# Reading a binder's interface, one mutation at a time

The target is a nucleotidyltransferase domain-containing protein from the bacterial family Chitinophagaceae. Enzymes with this kind of domain transfer nucleotides onto other molecules.

Target sequence: MDNRVAQIAKEYKTNLQQIYGNELAELVLFGSHARGDYHEESDIDFAIVLHSPDTRASAELIKTSPLSSRLSIKYGVAISSLPVALHKKQTSMLGVYREIRKDGITI

The binder is a 70-residue minibinder.

Starting design: MRRRRLLRATLSLYDEDSDRLVKEHRVVVPADRVDSSLFQKILEVVDDSGADGDSFYVFFWFSFRFRRRR

Structure prediction before any mutation:
Amino acid sequence: MDNRVAQIAKEYKTNLQQIYGNELAELVLFGSHARGDYHEESDIDFAIVLHSPDTRASAELIKTSPLSSRLSIKYGVAISSLPVALHKKQTSMLGVYREIRKDGITI
Amino acid sequence: MRRRRLLRATLSLYDEDSDRLVKEHRVVVPADRVDSSLFQKILEVVDDSGADGDSFYVFFWFSFRFRRRR
């Protein structure tokens, strides 16, 4: 993992913990930066894993978008976020969740 | 500031049952106009599209390196 990506991930997690407290189960880096096959213009992909079984992605994106946009502007990189319930991250057979389990790096 | 910094906000809506992209909505905004009320308006446009919010999952991201097409 690139040192700049690690810095961004740590800052993102710290601020997400302020938003979510104990509801934040994990922050997981996935995609090309987790695999190591990224290029200069690659997004930094994060899964925001929450304990609530009733997680609704649109509601969570409203809560977190000011933070992720601020970090994107600060560091000049695209930050992609996927809010997801912990049980779904652990058990879903959908490709995006299998990728997160296979290649993801918990911050 | 002589050059405005523009960002493209992208919402990608997927059907949870099929994992297919159902809708994509993009808005170009100046970086200094990125705030929570603008995000709420963008997400409300997606909700007003008639998509079933309970059956979908959504990615949201900013693209920082793009050029506006004319």
């Amino acid at each position: 993992m690139d040192n700049r990506v690690a810095q961004i991930a740590k800052e993102y997690k710290t601020n997400l913990q302020q938003i979510y407290g104990n509801e934040l189960a994990e922050l997981v880096l996935f995609g090309s930066h987790a695999r190591g096959d990224y290029h200069e213009e690659s997004d930094i992909d994060f899964a925001i894993v929450l304990h609530s079984p009733d997680t609704r992605a649109s509601a969570e994106l409203i809560k977190t978008s000011p933070l992720s946009s601020r970090l994107s502007i600060k560091y000049g990189v695209a930050i992609s976020s996927l809010p997801v319930a912990l049980h779904k991250k652990q058990t879903s057979m959908l490709g995006v969740y299998r990728e997160i389990r296979k290649d993801g790096i918990t911050i | 500031m002589r050059r405005r910094r523009l960002l493209r906000a992208t919402l990608s809506l997927y059907d949870e049952d099929s994992d297919r992209l159902v809708k994509e909505h993009r808005v170009v905004v100046p970086a200094d106009r990125v705030d929570s009320s603008l995000f709420q308006k963008i997400l409300e446009v997606v909700d007003d599209s008639g998509a079933d919010g309970d059956s979908f999952y959504v990615f949201f991201w900013f693209s920082f390196r793009f050029r506006r097409r004319r």

All the structures and rankings here come from computation, and none has been measured at the bench.

In the starting model, the binder's third strand does much of the touching. V58, F60, F62 and F64 meet a largely nonpolar stretch of the target that includes A57, L61, S65, S69 and I73, while F59 and W61 face the target's F30, S80 and L82. The binder's helix adds F39, against S65, P66 and S69, and L43, against I62. At the edge, the binder's E16 forms a salt bridge with the target's K88, and D19 rests on L94.

Each candidate below is built on the running best, which at first is the starting design. Try to answer each question before reading on.

## 1. V58W/W61Q

How would V58W/W61Q change the interaction with the target? It is predicted to strengthen it, and this candidate becomes the running best. W58 keeps the contacts V58 had with the target's A57 and L61. At 61, tryptophan only packed against S80, whereas Q61 hydrogen-bonds to D43 and S80 and also touches A78. The likely benefit is that a polar amide suits this polar edge better than a large aromatic ring, though the two mutations were not separated.

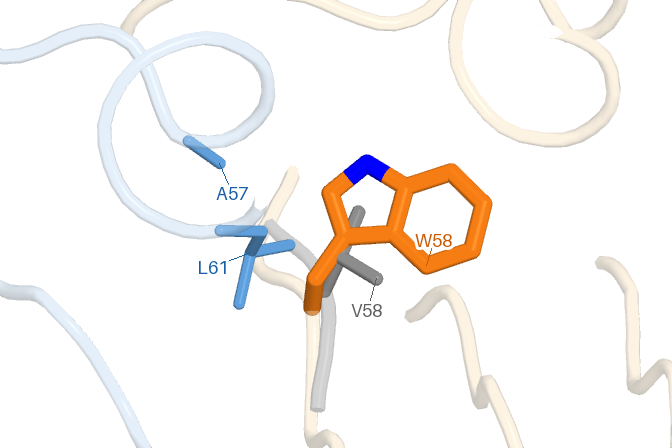
Close-up of V58W with the target's A57 and L61; the old side chain is gray, the new one orange and the target's residues blue. The close-ups each come from a single predicted structure, whose polar contacts are dashed; the text goes by what most predictions agree on, which may be fewer bonds.

## 2. R5E

I need a binder at least as good as the running best. Does the R5E variant clear that bar? No, it is predicted to fall short, so the running best stays. R5's side chain hydrogen-bonds to the backbone of the target's I73, and E5 finds no lasting partner. The binder's D54 also loses its salt bridge with K88. Reversing the charge probably removes the group that could satisfy that stretch of target backbone.

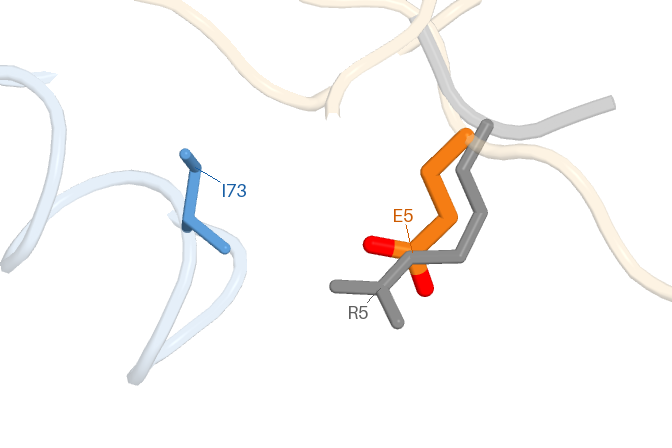
Close-up of R5E beside the target's I73.

## 3. V34W/F39H

What does V34W/F39H do to the binding of the binder? It impairs it, according to the prediction, and the mutations are dropped. W34 does reach more of the target than V34, settling on P66, S69 and I73. H39 keeps P66 and hydrogen-bonds to S65. Yet strand 3 pays: Q61 and S63 both lose A78, and F62's backbone loses its hydrogen bond to S72. Extra bulk at 34 may disturb its surroundings, but the pair cannot be untangled.

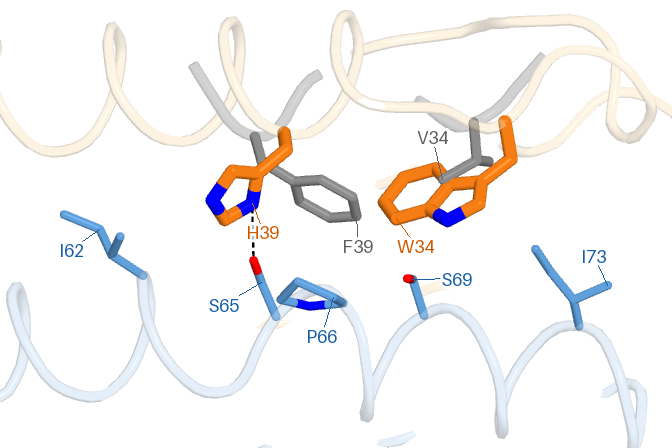
Close-up of V34W and F39H with the target's I62, S65, P66, S69 and I73.

## 4. F62L/F64Q

Does F62L/F64Q reduce binding to the target? Yes, it is expected to reduce it, and the running best is unchanged. F62 packs against S65, S68 and S69; L62 keeps only S69 of these, while picking up S72 and I73. Q64 still touches G76 and gains a hydrogen bond to the backbone of S72. One plausible reading is that the new polar contact does not repay the loss of two broad aromatic rings, but the blame cannot be divided between them.

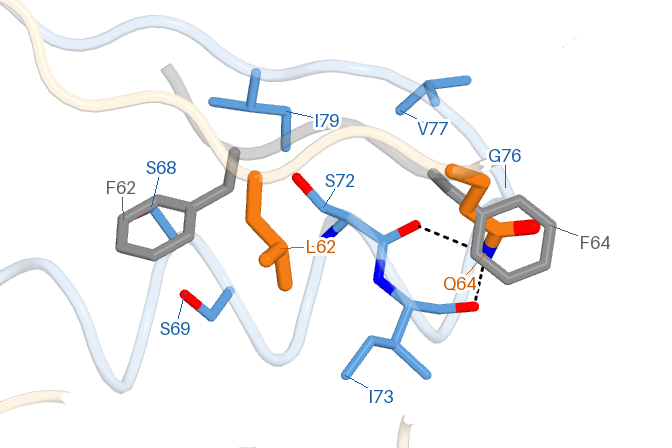
Close-up of F62L and F64Q with the target's S68, S69, S72, I73, G76, V77 and I79.

## 5. V34A/S63A

If you can, please tell me: with the V34A/S63A variant, does the binder become less sticky toward the target? Yes, less sticky, by the model's reckoning, and neither mutation is kept. V34 made only marginal contact with the target's S69 and I73, and the shorter A34 makes none that lasts. A63 still sits against A78, as S63 did. Nearby, Q61 loses both its contact with A78 and its hydrogen bond to S80. Trimming side chains probably leaves the fit looser, though which trim matters is unclear.

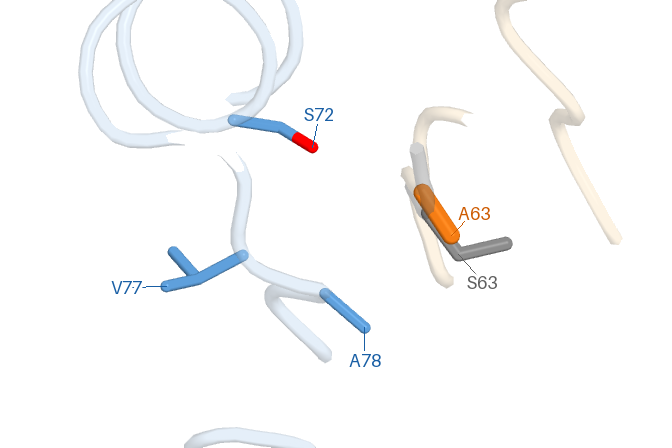
Close-up of S63A with the target's S72, V77 and A78.

## 6. F39M/F62K

How would F39M/F62K change the interaction with the target? It is predicted to weaken it greatly, so the running best stands. Before the change, F39 packs on S65 and P66. F62 covers S65, S68 and S69, and its backbone bonds to S72 and I79. For this candidate the model settles on no trustworthy placement, so there are no new contacts to compare. A positive charge in place of a buried-type aromatic ring is a reasonable suspect, but F39M changed at the same time.

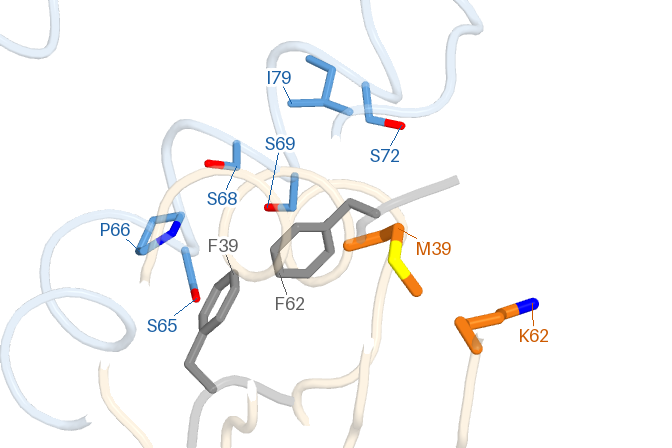
Close-up of F39M and F62K, with the variant laid onto the earlier design's pose, and the target's S65, P66, S68, S69, S72 and I79.

## 7. E16Y/F59Y

I need a binder at least as good as the running best. Does the E16Y/F59Y variant clear that bar? No, the prediction puts it below, and it is set aside. Y16 still packs on K88 and L94 and hydrogen-bonds to S92, but the salt bridge with K88 and the hydrogen bond to Y97 are gone. Y59 gains a hydrogen bond to D45 while losing F30 and L82. Tyrosine has no negative charge to offer K88, which probably contributes, though the share owed to each mutation is unknown.

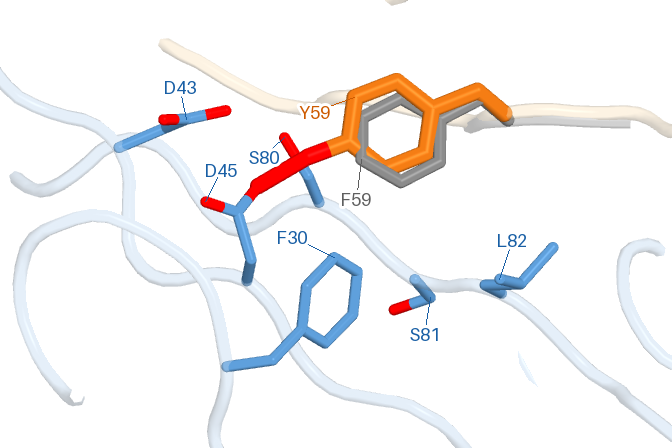
Close-up of F59Y with the target's F30, D43, D45, S80, S81 and L82.

## 8. V34A/F59Y

What does V34A/F59Y do to the binding of the binder? It is computed to impair it, and the running best carries on. Here Y59 keeps every contact F59 had, with F30, S80 and L82, and adds a hydrogen bond to D45. A34 gives up V34's faint touch on S69 and I73. Further off, D54 loses its salt bridge with K88, and Q61 its hydrogen bond to S80. Those losses may outweigh the gain at D45, but the contacts don't show which mutation caused them.

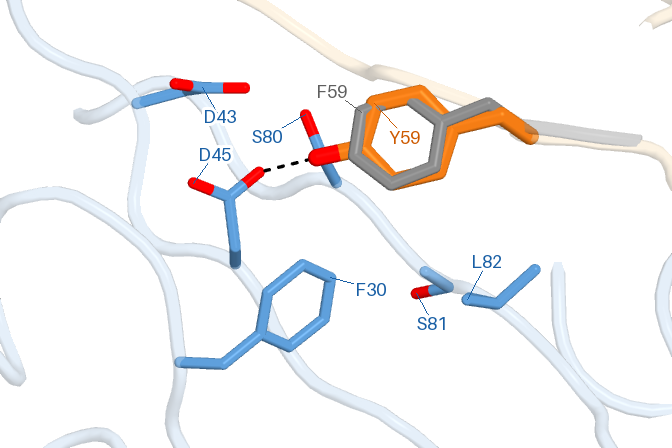
Close-up of F59Y, from the pair with V34A, with the target's F30, D43, D45, S80, S81 and L82.

## 9. D54L/S63D

Does D54L/S63D reduce binding to the target? Yes, and the predicted drop is large; the running best is kept. In that design, D54 forms a salt bridge with the target's K88, and S63 rests against A78. The new model gives no reliable pose, so what L54 and D63 would touch is unknown. Leucine certainly cannot form the salt bridge, but whether that, the new acid at 63 or the combination is responsible stays open.

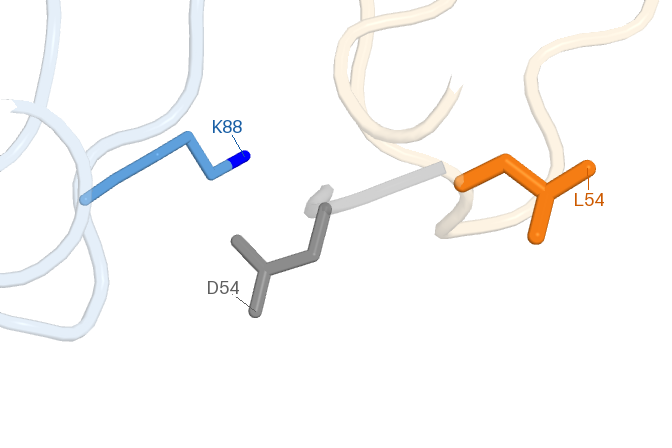
Close-up of D54L, with the variant laid onto the earlier design's pose, and the target's K88.

## 10. F39I/Q61N

If you can, please tell me: with the F39I/Q61N variant, does the binder become less sticky toward the target? Yes, less sticky is the prediction, and the mutations are not carried forward. N61 keeps S80 but loses the hydrogen bond to D43 and the contact with A78. I39 trades P66 for I62 and holds on to S65. Asparagine is shorter than glutamine, so it may simply not reach as far; the part played by F39I cannot be separated.

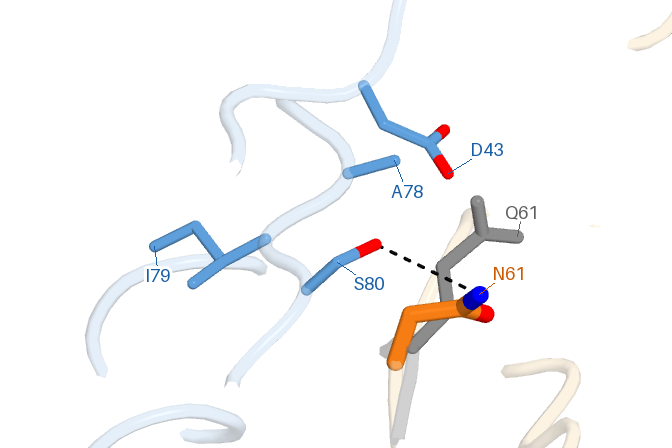
Close-up of Q61N with the target's D43, A78, I79 and S80.

## 11. E16R

How would E16R change the interaction with the target? It would weaken it, the model predicts, so E16 remains. The glutamate pairs with K88 in a salt bridge and hydrogen-bonds to Y97. R16 still packs on L94, but it places a positive charge near the positive K88. Repulsion in place of attraction is the likely reason, and here no second mutation clouds the picture.

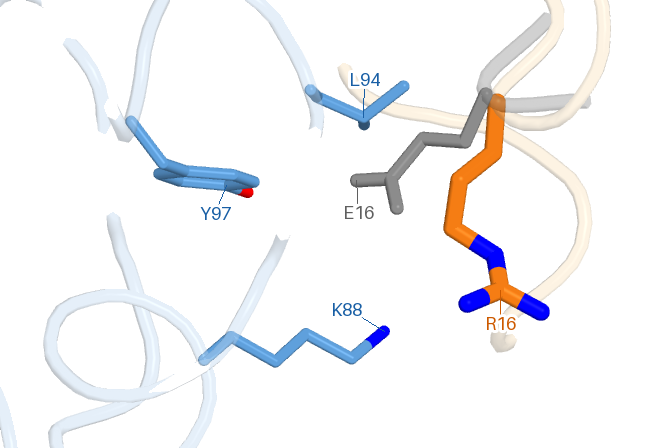
Close-up of E16R with the target's K88, L94 and Y97.

## 12. I42V/L43F

I need a binder at least as good as the running best. Does the I42V/L43F variant clear that bar? No, it is expected to fall short, and the running best is retained. F43 touches L61 as well as the I62 that L43 already met, while V42 loses I42's marginal contact with I62 and S65. Elsewhere, L7 loses I73 and Q61 loses A78. A bulkier ring on the helix may cost some fit at a distance, but the contacts give no firm explanation.

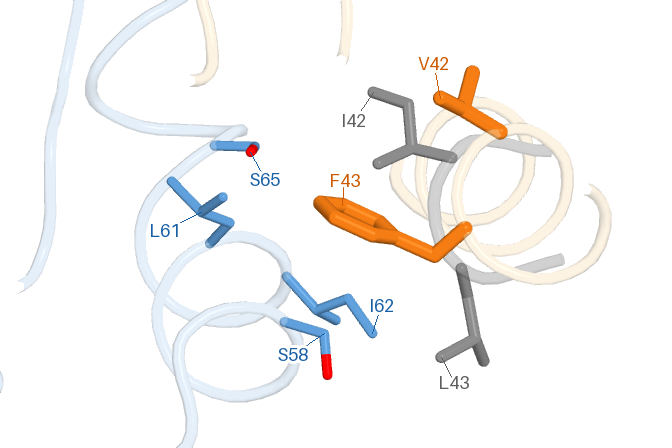
Close-up of I42V and L43F with the target's S58, L61, I62 and S65.

## 13. F60L

What does F60L do to the binding of the binder? It is predicted to enhance it, and L60 enters the running best. The direct contacts stay the same: residue 60 packs on the target's L61 and shares a backbone-to-backbone hydrogen bond with S81. The visible gain is at the binder's D52, whose side chain now hydrogen-bonds to S58 and to the backbone of A57 and S58. The smaller leucine perhaps lets the neighboring parts settle better.

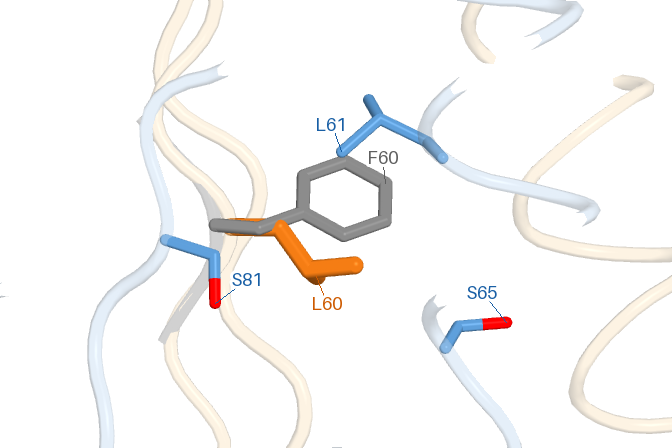
Close-up of F60L with the target's L61, S65 and S81.

## 14. F64V

Does F64V reduce binding to the target? No, the prediction is that it increases it, and V64 joins the running best. F64 rested on G76; V64 packs on I73 instead. The edge shifts too: E16 gains packing on Y97 but loses it on K88, and D19 and Y57 both lose L94. A compact, nonpolar side chain is a natural match for isoleucine, which may be why the exchange pays despite those losses.

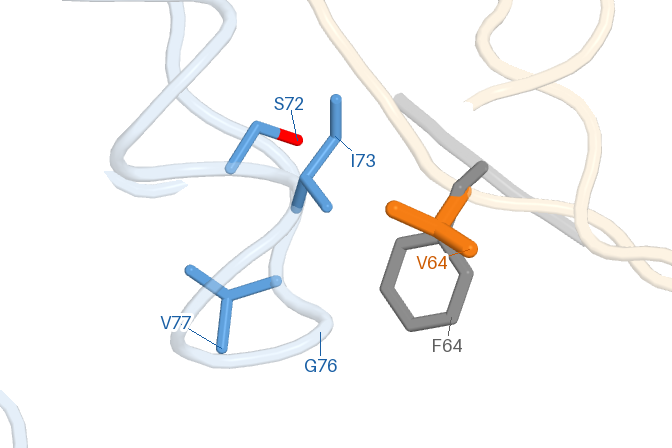
Close-up of F64V with the target's S72, I73, G76 and V77.

## 15. H25F/F39I

If you can, please tell me: with the H25F/F39I variant, does the binder become less sticky toward the target? Yes, it is modelled as less sticky, and the running best is unchanged. Residue 25 has no lasting target contact before or after. F39 packs on S65, P66 and S69, while I39 retains only P66. L43 swaps S58 for I62, D19 and Y57 gain L94, and D52 loses its hydrogen bond to the backbone of A57. Isoleucine's smaller surface is a likely factor, although H25F was not tested apart from it.

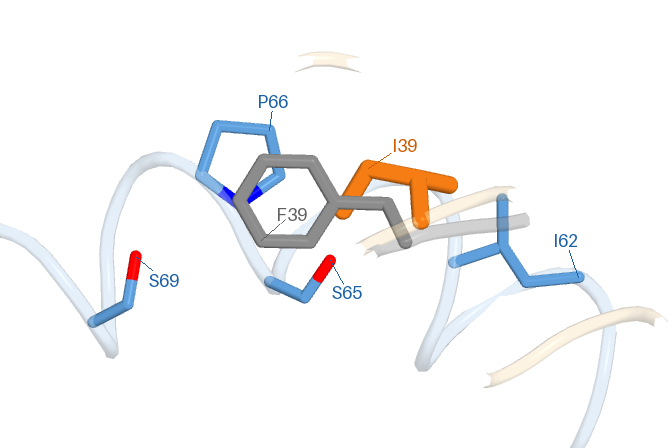
Close-up of F39I with the target's I62, S65, P66 and S69.

## 16. F62I

How would F62I change the interaction with the target? It is predicted to weaken it greatly, so F62 stays. Surprisingly, I62 keeps every listed contact: packing on S65, S68 and S69, and backbone hydrogen bonds to S72 and I79. The changes lie elsewhere, where D52 loses its hydrogen bonds to the backbone of A57 and S58. These contacts do not account for so large a drop. Loss of the aromatic ring is the plain chemical difference, and only a tentative explanation.

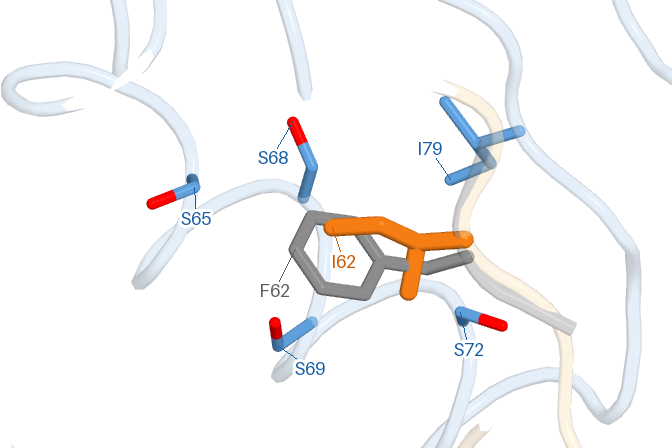
Close-up of F62I with the target's S65, S68, S69, S72 and I79.

## 17. S63E

I need a binder at least as good as the running best. Does the S63E variant clear that bar? Yes, it is predicted to match it, with no real difference either way, so the running best keeps its serine. Both S63 and E63 pack on the target's A78, and no other contact changes. The added negative charge finds no partner and apparently meets no serious objection.

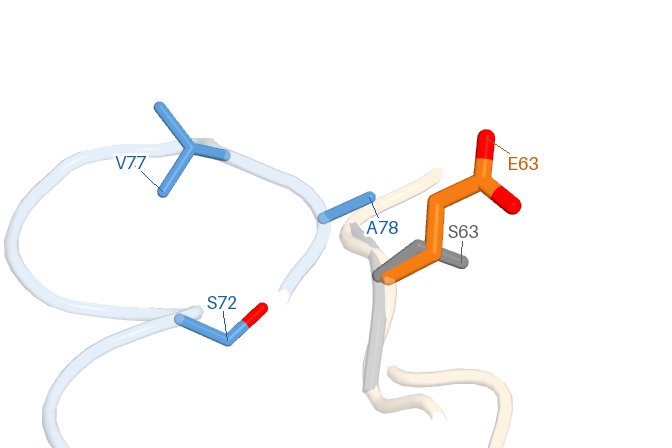
Close-up of S63E with the target's S72, V77 and A78.

## 18. D54P/F59T

What does D54P/F59T do to the binding of the binder? The prediction is that it enhances it, and both mutations are carried forward. On paper there are losses: P54 gives up the salt bridge and the backbone hydrogen bond to K88, T59 drops F30 while keeping L82, and Q61 loses its hydrogen bond to S80. In return, E16 packs on K88, and D19 and Y57 recover L94. Proline's rigidity may steady the loop, but the mutations were not tested singly.

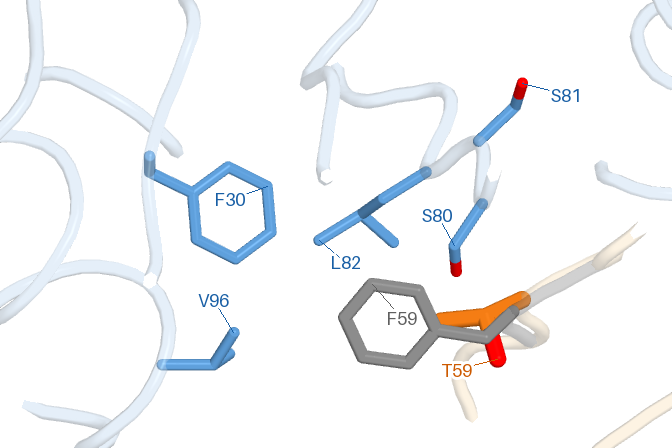
Close-up of F59T with the target's F30, S80, S81, L82 and V96.

## The best design

The overall best is this last candidate, which carries V58W, W61Q, F60L, F64V, D54P and F59T. It is predicted to be far better than the starting design.

Final design: MRRRRLLRATLSLYDEDSDRLVKEHRVVVPADRVDSSLFQKILEVVDDSGADGPSFYWTLQFSVRFRRRR

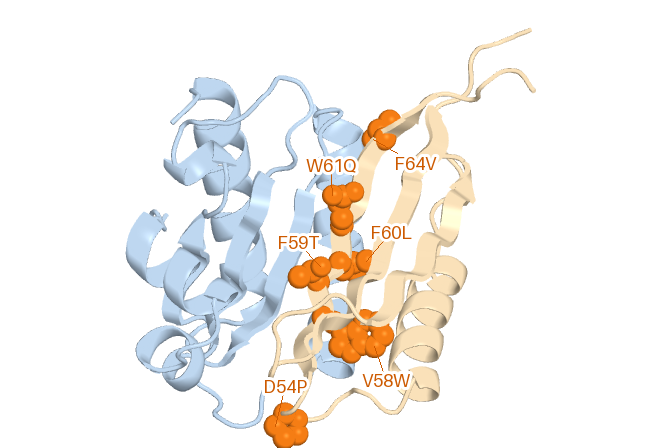
The whole final complex, with the target pale blue, the binder pale orange and the side chains that differ from the start shown as orange spheres.

## What this target wants from a binder

The predictions favor a third strand with a different side chain for each neighbor. Position 62, facing S65, S68 and S69, favors phenylalanine: isoleucine alone was far worse, and leucine and lysine also did badly in pairs. Position 60, against L61, prefers leucine to phenylalanine, and position 64, near I73, prefers valine. W58 and Q61 arrived together, so their credit is shared, as it is for T59 and P54. Position 63 accepts serine or glutamate equally.

On the helix, F39 looks worth keeping against S65, P66 and S69. Every replacement ranked lower, though always with a second mutation alongside.

Charge matters at the edges. The predictions favor an acid at 16 to pair with K88, and arginine at 5 to reach the backbone of I73; reversing either charge on its own was worse. D52, which meets R56 and S58 in the final model, looks useful but was never varied.

What to avoid, then, is a positive charge facing K88, a lost ring at 62, and the assumption that more contacts mean a better binder. Several candidates gained contacts locally and still ranked lower.